# Side-chain variation in a minibinder directed at a PE family protein

The target is a PE family protein from Acidimicrobiales, or possibly one domain of it. Its binding site comprises two helical stretches and the loop between them, where aliphatic side chains lie among glutamines and other polar residues.

Target sequence: MSSETSVVDTGGMPTASEYRHIATVLDDARHQLDTLAAQLRSLADGLVLSGPQRTAIDATTGVSLANIRAATVDLEQQAVEARHRATICDAYTAAYGRFLRSDEVDASPPQRPAPWVRYG

Starting minibinder, 69 residues: LAHMVWQIIITWLETVIEQDKKAPGDKDRIIRNLRRRLEAAKRKKANGGTDDDASALLSQVGEDFDAHN

Predicted complex (target, then binder):
């Protein structure tokens, strides 16, 4: 008894591994946006301008940074949700494995997790 | 997402170029370099440039600023 036979009915949903990959992609995108924001801030701070020209550049930079931050927050929230879904999938897989190895004749299979729904 | 990143860079570069033209001093070299960078950004936006491409372009803008000084 060393063979891991995992016949898990996913119903076409992403696996835990696929959810974690999605979260990693989202984290990578976040890191890239953080780098971009830092570069933009550094460039803006290094400009030798004053008066109305400086004010205009600062205003545009502020809007740019706010837009990047909003996107970063959204990516962070999606990555958290994707990892949460991966954990749910792991728990289901473990419970299903215990069900398959159960000696109880009346044992019931575990409830399949609900799909990740992103409707507005 | 990439589309938003490139639009942000293009808008920021357009603003910097416009304000540099209004600033006192000899700005011709830096304005020419920034216009080159702006055109490169527009091409990357049209061709689906990545966030890594955007970071590289901003690094080159920083080098243009350092070389101007």
């Amino acid at each position: 008894m060393s063979s891991e036979t995992s016949v898990v009915d996913t119903g076409g949903m992403p696996t835990a591994s696929e959810y974690r990959h999605i979260a990693t992609v989202l984290d990578d995108a976040r890191h890239q946006l953080d780098t971009l924001a830092a570069q933009l801030r550094s460039l803006a701070d290094g400009l030798v301008l004053s008066g109305p020209q400086r004010t205009a550049i600062d205003a545009t930079t502020g809007v740019s940074l706010a837009n990047i931050r909003a996107a970063t927050v959204d990516l962070e929230q999606q990555a958290v949700e994707a990892r949460h879904r991966a954990t749910i999938c792991d728990a289901y897989t473990a419970a299903y494995g215990r069900f398959l190895r159960s000696d109880e004749v009346d044992a019931s299979p575990p409830q399949r997790p609900a799909p990740w729904v992103r409707y507005g | 997402l990439a589309h938003m990143v490139w639009q942000i860079i293009i808008t920021w570069l357009e603003t910097v170029i416009e304000q540099d033209k209004k600033a006192p001093g000899d700005k011709d070299r830096i304005i020419r370099n920034l216009r080159r960078r702006l055109e490169a950004a527009k091409r990357k936006k049209a061709n689906g440039g990545t966030d890594d491409d955007a970071s590289a372009l901003l690094s080159q803008v920083g080098e243009d600023f350092d070389a101007h000084n």

The binder meets this site mainly through its first and third helices. Each round mutates the parent sequence, meaning the best design up to that point, and is compared with it. All structures and effects reported here come from computational prediction, and none is measured.

## Round 1: p.Asp52Ala

Binder Asp52, in the third helix, only grazes target Gln32. With p.Asp52Ala, the binder is predicted to bind much more tightly, and the variant becomes the parent sequence. Ala52 makes no persistent target contact, so the contacts do not explain the gain. Alanine may stabilize the helix, or removing a charge beside binder Asp51 and Asp53 may relieve repulsion.

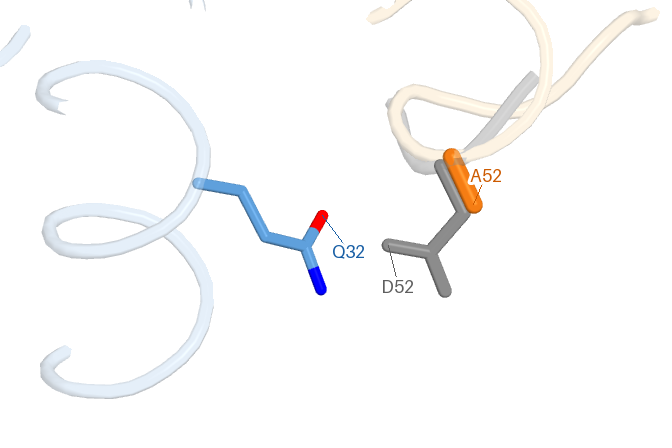
The p.Asp52Ala mutation near target Gln32, with the old side chain in gray, the new one in orange and the target residue in blue. The close-ups each come from a single predicted structure, whose polar contacts are dashed; the text counts only contacts that most of the models share.

## Round 2: p.Ala54Val

Binder Ala54, also in the third helix, rests against target Leu36. Put simply, p.Ala54Val is expected to make the binder stick far less tightly, and alanine stays. The variant cannot be placed on the target with confidence, leaving its contacts uncertain. A branched side chain may be too bulky here, and valine also suits helices less well.

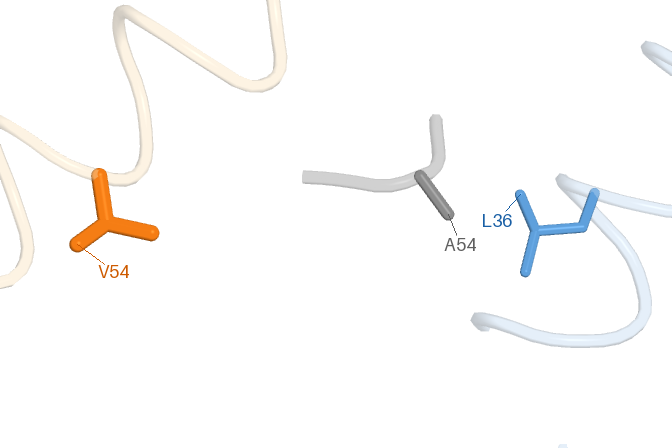
The p.Ala54Val variant laid onto the parent's pose, beside target Leu36.

## Round 3: p.Gln19His

In the binder's first helix, Gln19 lies against target Gln53, Ala56 and Ile57. There is reason to expect that p.Gln19His makes binding much weaker, so the parent is retained. No reliable binding arrangement emerges. The rigid imidazole plausibly cannot follow the surface that the flexible glutamine covers.

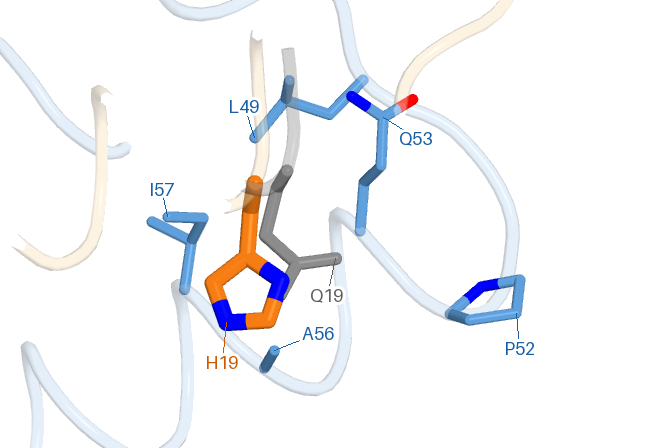
The p.Gln19His mutation with target Leu49, Pro52, Gln53, Ala56 and Ile57.

## Round 4: p.Gly62Lys

Binder Gly62, in the third helix, scarcely reaches target Leu43. Grafting p.Gly62Lys onto the parent sequence leaves its predicted grip essentially unchanged, and the mutation is not kept. Lys62 does settle against Leu43, but binder Leu58, Val61 and Phe65 already contact that leucine, so further coverage may add little.

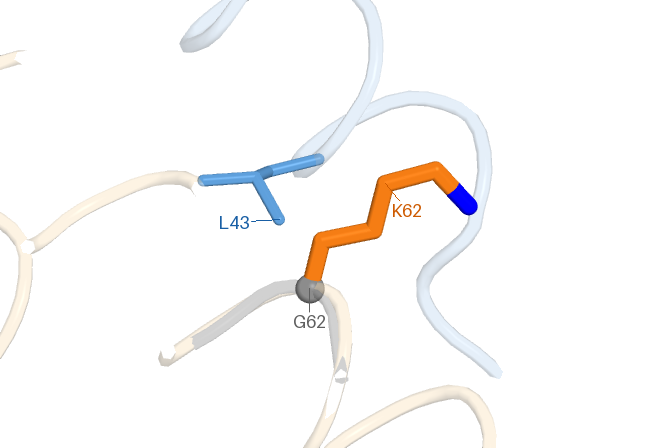
The p.Gly62Lys mutation beside target Leu43.

## Round 5: p.Leu1Ile + p.Phe65Ile

The binder's N-terminal Leu1 touches target Leu33, while its third-helix Phe65 covers target Leu43 and Leu47. With p.Leu1Ile + p.Phe65Ile introduced, the computed affinity falls sharply, and the parent stands.

Ile1 now meets target Ala29, and Ile65 touches target Leu43, Gly46 and Leu47. Binder Ile8 moves from target Ser64 to Leu36, which binder Ile9 also reaches, and binder Asp51 gains a hydrogen bond to target Gln32. Binder Thr15 and Gln19 lose target Ile57 and Gln53, respectively. This suggests an unfavorable shift of the first helix, attributable to neither mutation alone.

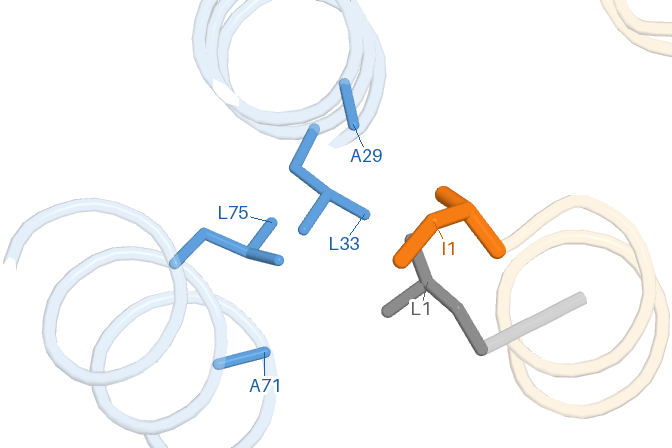
The p.Leu1Ile mutation with target Ala29, Leu33, Ala71 and Leu75.

## Round 6: p.Asp51Leu

Binder Asp51, at the start of the third helix, sits against target Gln32 and Leu36. The binder carrying p.Asp51Leu is predicted to bind more tightly and becomes the parent sequence.

Leu51 keeps both contacts and adds target Leu33, while binder Ala52 gains a backbone hydrogen bond to Gln32. Binder Val5 and Thr15 lose contact with target Leu36 and Ile57, respectively. Leucine probably suits this nonpolar patch better than a carboxylate, which is costly to withdraw from water.

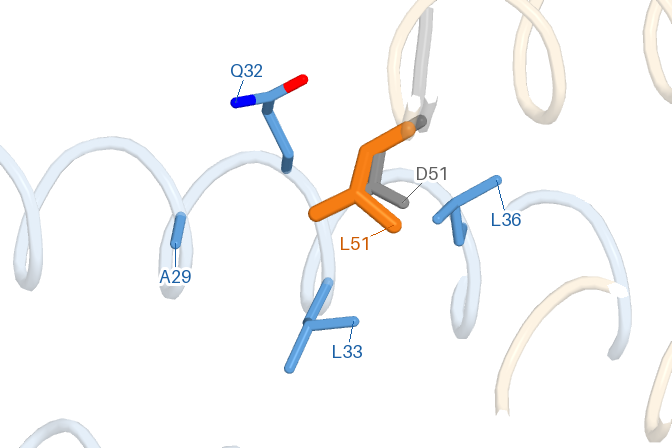
The p.Asp51Leu mutation with target Ala29, Gln32, Leu33 and Leu36.

## Round 7: p.Lys22Phe + p.Ser59Asn

The binder's first-helix Lys22 leans on target Gln53, and its third-helix Ser59 hydrogen-bonds to target Gln39. In short, p.Lys22Phe + p.Ser59Asn makes the modelled binder stick less tightly, and the pair is dropped. Phe22 contacts target Leu47 instead of Gln53, whereas Asn59 preserves the bond to Gln39. Either the redirected aromatic group or the larger amide could be responsible.

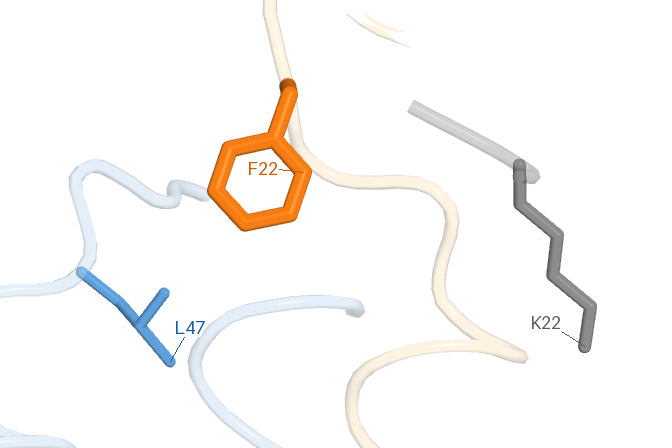
The p.Lys22Phe mutation near target Leu47, with the parent binder laid onto the variant's pose.

## Round 8: p.Gln19Asn + p.Lys27Trp

Binder Gln19 spans target Gln53, Ala56 and Ile57, and Lys27, in a binder loop, hydrogen-bonds to the backbone of target Val48. Binding is expected to be much weaker with p.Gln19Asn + p.Lys27Trp, so neither is carried forward.

Asn19 gives up that packing for a backbone hydrogen bond to Gln53, a residue that binder Lys22 no longer touches. Trp27 lies on target Leu47 and Leu49, without the Val48 bond. Asparagine may be too short, although its effect cannot be separated from the tryptophan's.

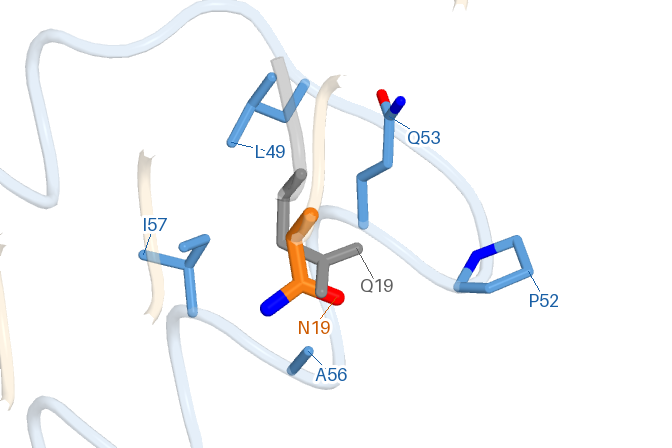
The p.Gln19Asn mutation with target Leu49, Pro52, Gln53, Ala56 and Ile57.

## Round 9: p.Gln19Trp

Here binder Gln19, which contacts target Gln53, Ala56 and Ile57, is the only residue replaced. Placing p.Gln19Trp on the parent sequence greatly loosens its predicted grip, and glutamine remains. Trp19 retains Gln53 and Ile57 and reaches target Leu49, but it misses Ala56, and binder Lys22 again loses Gln53. The position appears to depend on shape more than on hydrophobic area.

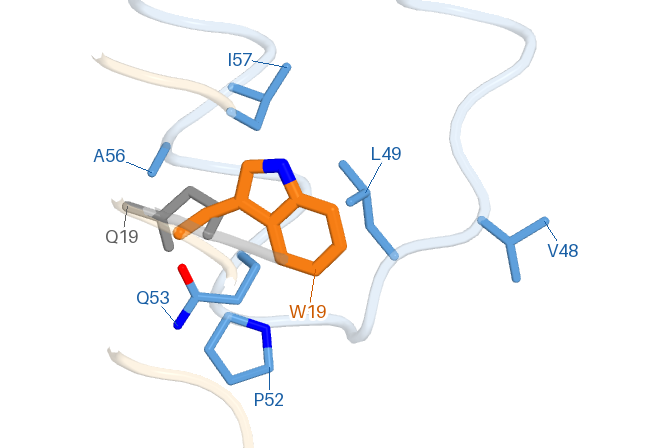
The p.Gln19Trp mutation with target Val48, Leu49, Pro52, Gln53, Ala56 and Ile57.

## Round 10: p.Leu1Glu + p.Ala52Leu

Binder Leu1 touches target Leu33, and binder Ala52 makes a backbone hydrogen bond to target Gln32. With p.Leu1Glu + p.Ala52Leu introduced, the computed affinity holds roughly steady, and the parent is unchanged. Glu1 rests on target Leu75, near the like charge of target Asp74, while Leu52 merely brushes Gln32. Both positions may be peripheral enough to accept these residues, unless opposing effects cancel.

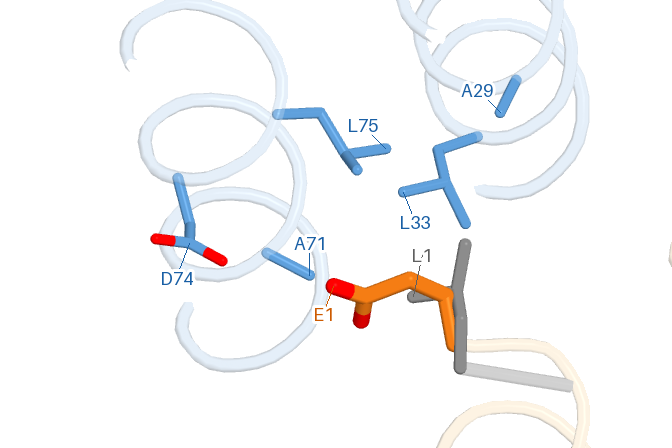
The p.Leu1Glu mutation with target Ala29, Leu33, Ala71, Asp74 and Leu75.

## Round 11: p.Lys27Met

From its binder loop, Lys27 donates a hydrogen bond to the backbone of target Val48. The p.Lys27Met variant is predicted to bind much like the parent sequence and is not adopted. Met27 loses this bond and lightly touches target Leu49, while binder Asn69 gains one to the backbone of target Gly46. The lysine's bond may be worth little, or the new one may compensate.

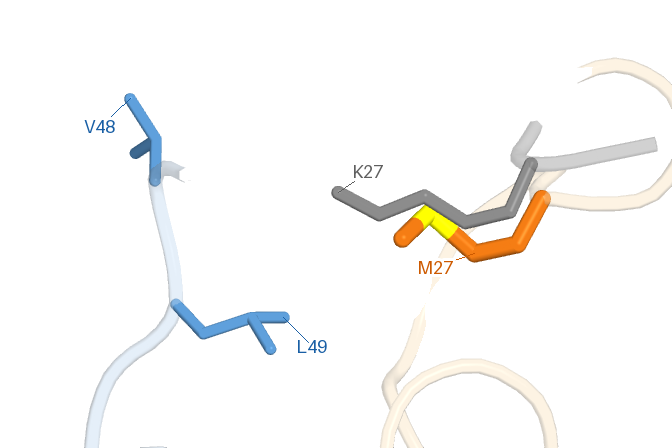
The p.Lys27Met mutation beside target Val48 and Leu49.

## Round 12: p.Leu1Ile + p.Thr50Ser

Binder Leu1 meets target Leu33, whereas Thr50, in the loop before the binder's third helix, has no lasting target contact. Simply stated, p.Leu1Ile + p.Thr50Ser leaves the modelled binder sticking about as before, and the parent is kept. Ile1 touches Leu33 and target Leu75, and Ser50 stays clear of the interface. Isoleucine at position 1 therefore seems insufficient by itself to explain the loss in round 5.

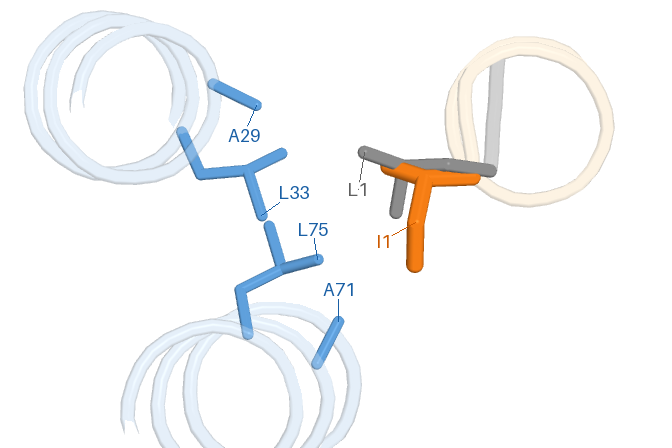
The p.Leu1Ile mutation among target Ala29, Leu33, Ala71 and Leu75.

## Round 13: p.Gly62Asn

Binder Gly62 has only marginal contact with target Leu43. There is reason to expect that p.Gly62Asn makes binding neither appreciably stronger nor weaker, so glycine stays. Asn62 lies against Leu43, as lysine does in round 4, suggesting that there is room for a side chain but little reward for these polar ones.

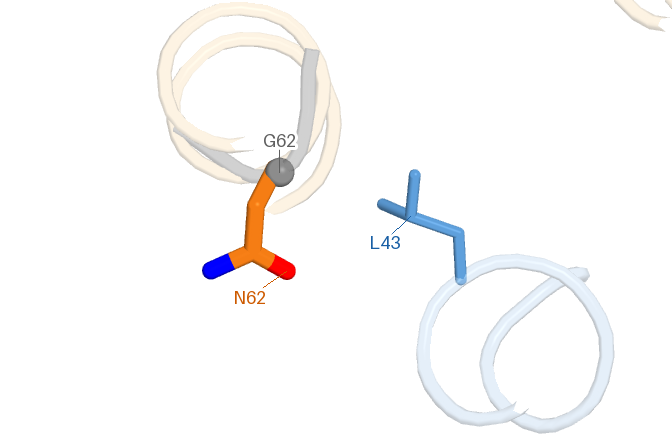
The p.Gly62Asn mutation beside target Leu43.

## Round 14: p.Asp20Leu + p.Phe65Ile

The binder's first-helix Asp20 just reaches target Leu49, and its Phe65 covers target Leu43 and Leu47. Grafting p.Asp20Leu + p.Phe65Ile onto the parent sequence improves its predicted grip, and both mutations are carried forward.

Leu20 nestles against Leu49, Ile65 preserves the contacts with Leu43 and Leu47, and binder Asn69 gains a hydrogen bond to the backbone of target Gly46. Replacing a charge beside the hydrophobic target loop is a plausible benefit, but neither mutation is tested alone. The contrast with round 5 suggests that the fate of an Ile65 variant depends on the accompanying sequence.

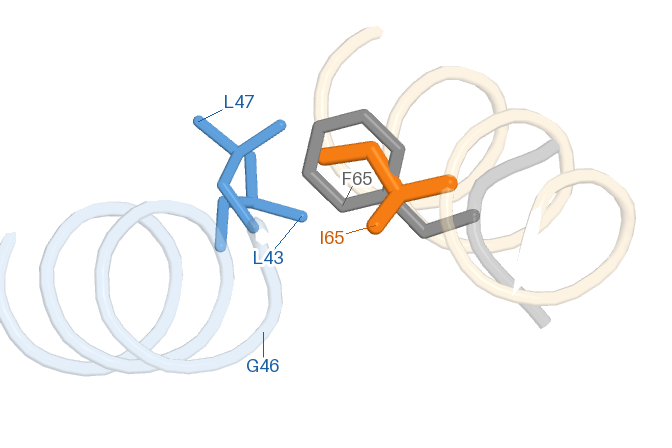
The p.Phe65Ile mutation with target Leu43, Gly46 and Leu47.

## Round 15: p.Ile8Val + p.Lys22Ser

Along the binder's first helix, Ile8 contacts target Ser64 and Lys22 contacts target Gln53. With p.Ile8Val + p.Lys22Ser introduced, the predicted affinity stays about level, and the parent remains. Val8 still reaches Ser64, Ser22 hydrogen-bonds to Gln53, and binder Ala23 now touches that glutamine too. The smaller residues apparently suffice because the same partners stay engaged.

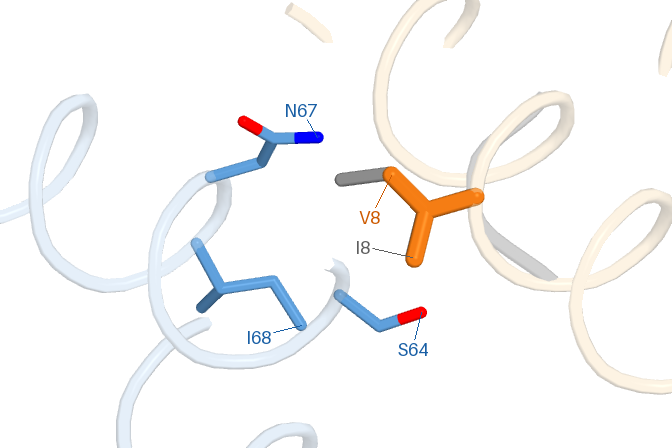
The p.Ile8Val mutation with target Ser64, Asn67 and Ile68.

## Round 16: p.Leu58Arg

Binder Leu58, midway along the third helix, fits against target Leu36, Gln39 and Leu43. With p.Leu58Arg, the binder is predicted to bind far more loosely, and leucine is retained.

Arg58 still touches Leu36 and Gln39 and hydrogen-bonds to the latter, but loses Leu43. Binder Leu51 loses target Leu33 and Leu36, and binder Ser55 loses its backbone bond to Gln39. New contacts from binder Met4, Val5 and Ile8 to target Ala71, Leu36 and Ile68, respectively, do not compensate. A long, charged side chain among leucines probably unseats the third helix.

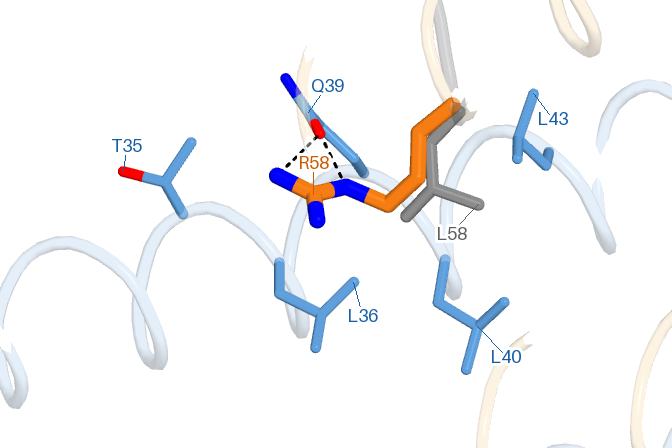
The p.Leu58Arg mutation with target Thr35, Leu36, Gln39, Leu40 and Leu43.

## The resulting design and the target's preferences

The best design overall is that of round 14, carrying p.Asp20Leu + p.Asp51Leu + p.Asp52Ala + p.Phe65Ile. Its predicted binding is far stronger than that of the starting sequence.

Final sequence: LAHMVWQIIITWLETVIEQLKKAPGDKDRIIRNLRRRLEAAKRKKANGGTLADASALLSQVGEDIDAHN

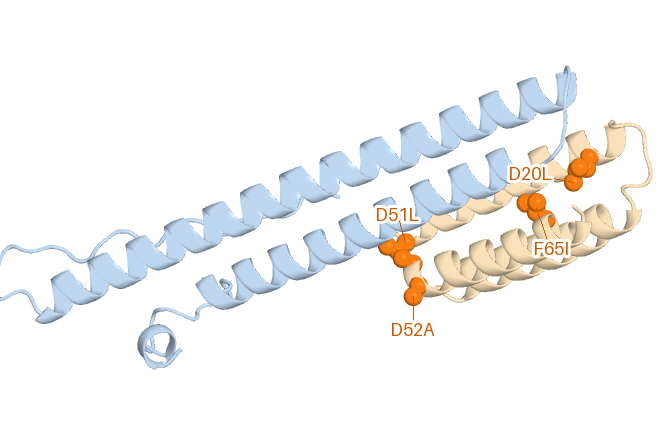
The final complex, with the target in pale blue, the binder in pale orange and the side chains that differ from the start as orange spheres.

The predictions favor a largely nonpolar binder face against the target's leucines. In the third helix, Leu51, a small Ala54, Leu58, Val61 and Ile65 together cover target Leu33, Leu36, Leu43 and Leu47. In the first, Trp12 spans target Leu40, Leu43, Ala44 and Leu47 and hydrogen-bonds to target Thr61, Val16 meets target Leu47 and Ile57, and Leu20 meets target Leu49. Among the binder's polar residues, Gln19 is preferred against target Gln53, Ala56 and Ile57, while Ser55 and Ser59 hydrogen-bond to target Gln39. The roles of binder Trp12, Val16, Ser55 and Val61 rest on modelled contacts alone, since none is varied.

Binder positions 1, 8, 27, 50 and 62 each tolerate some substitution without evident gain. The predictions argue against aspartate at 51 or 52 and possibly at 20, valine at 54, arginine at 58, and aromatic rings at 19. Added contacts alone do not assure a gain: the favored side chains match the local polarity of the target and fit the available space.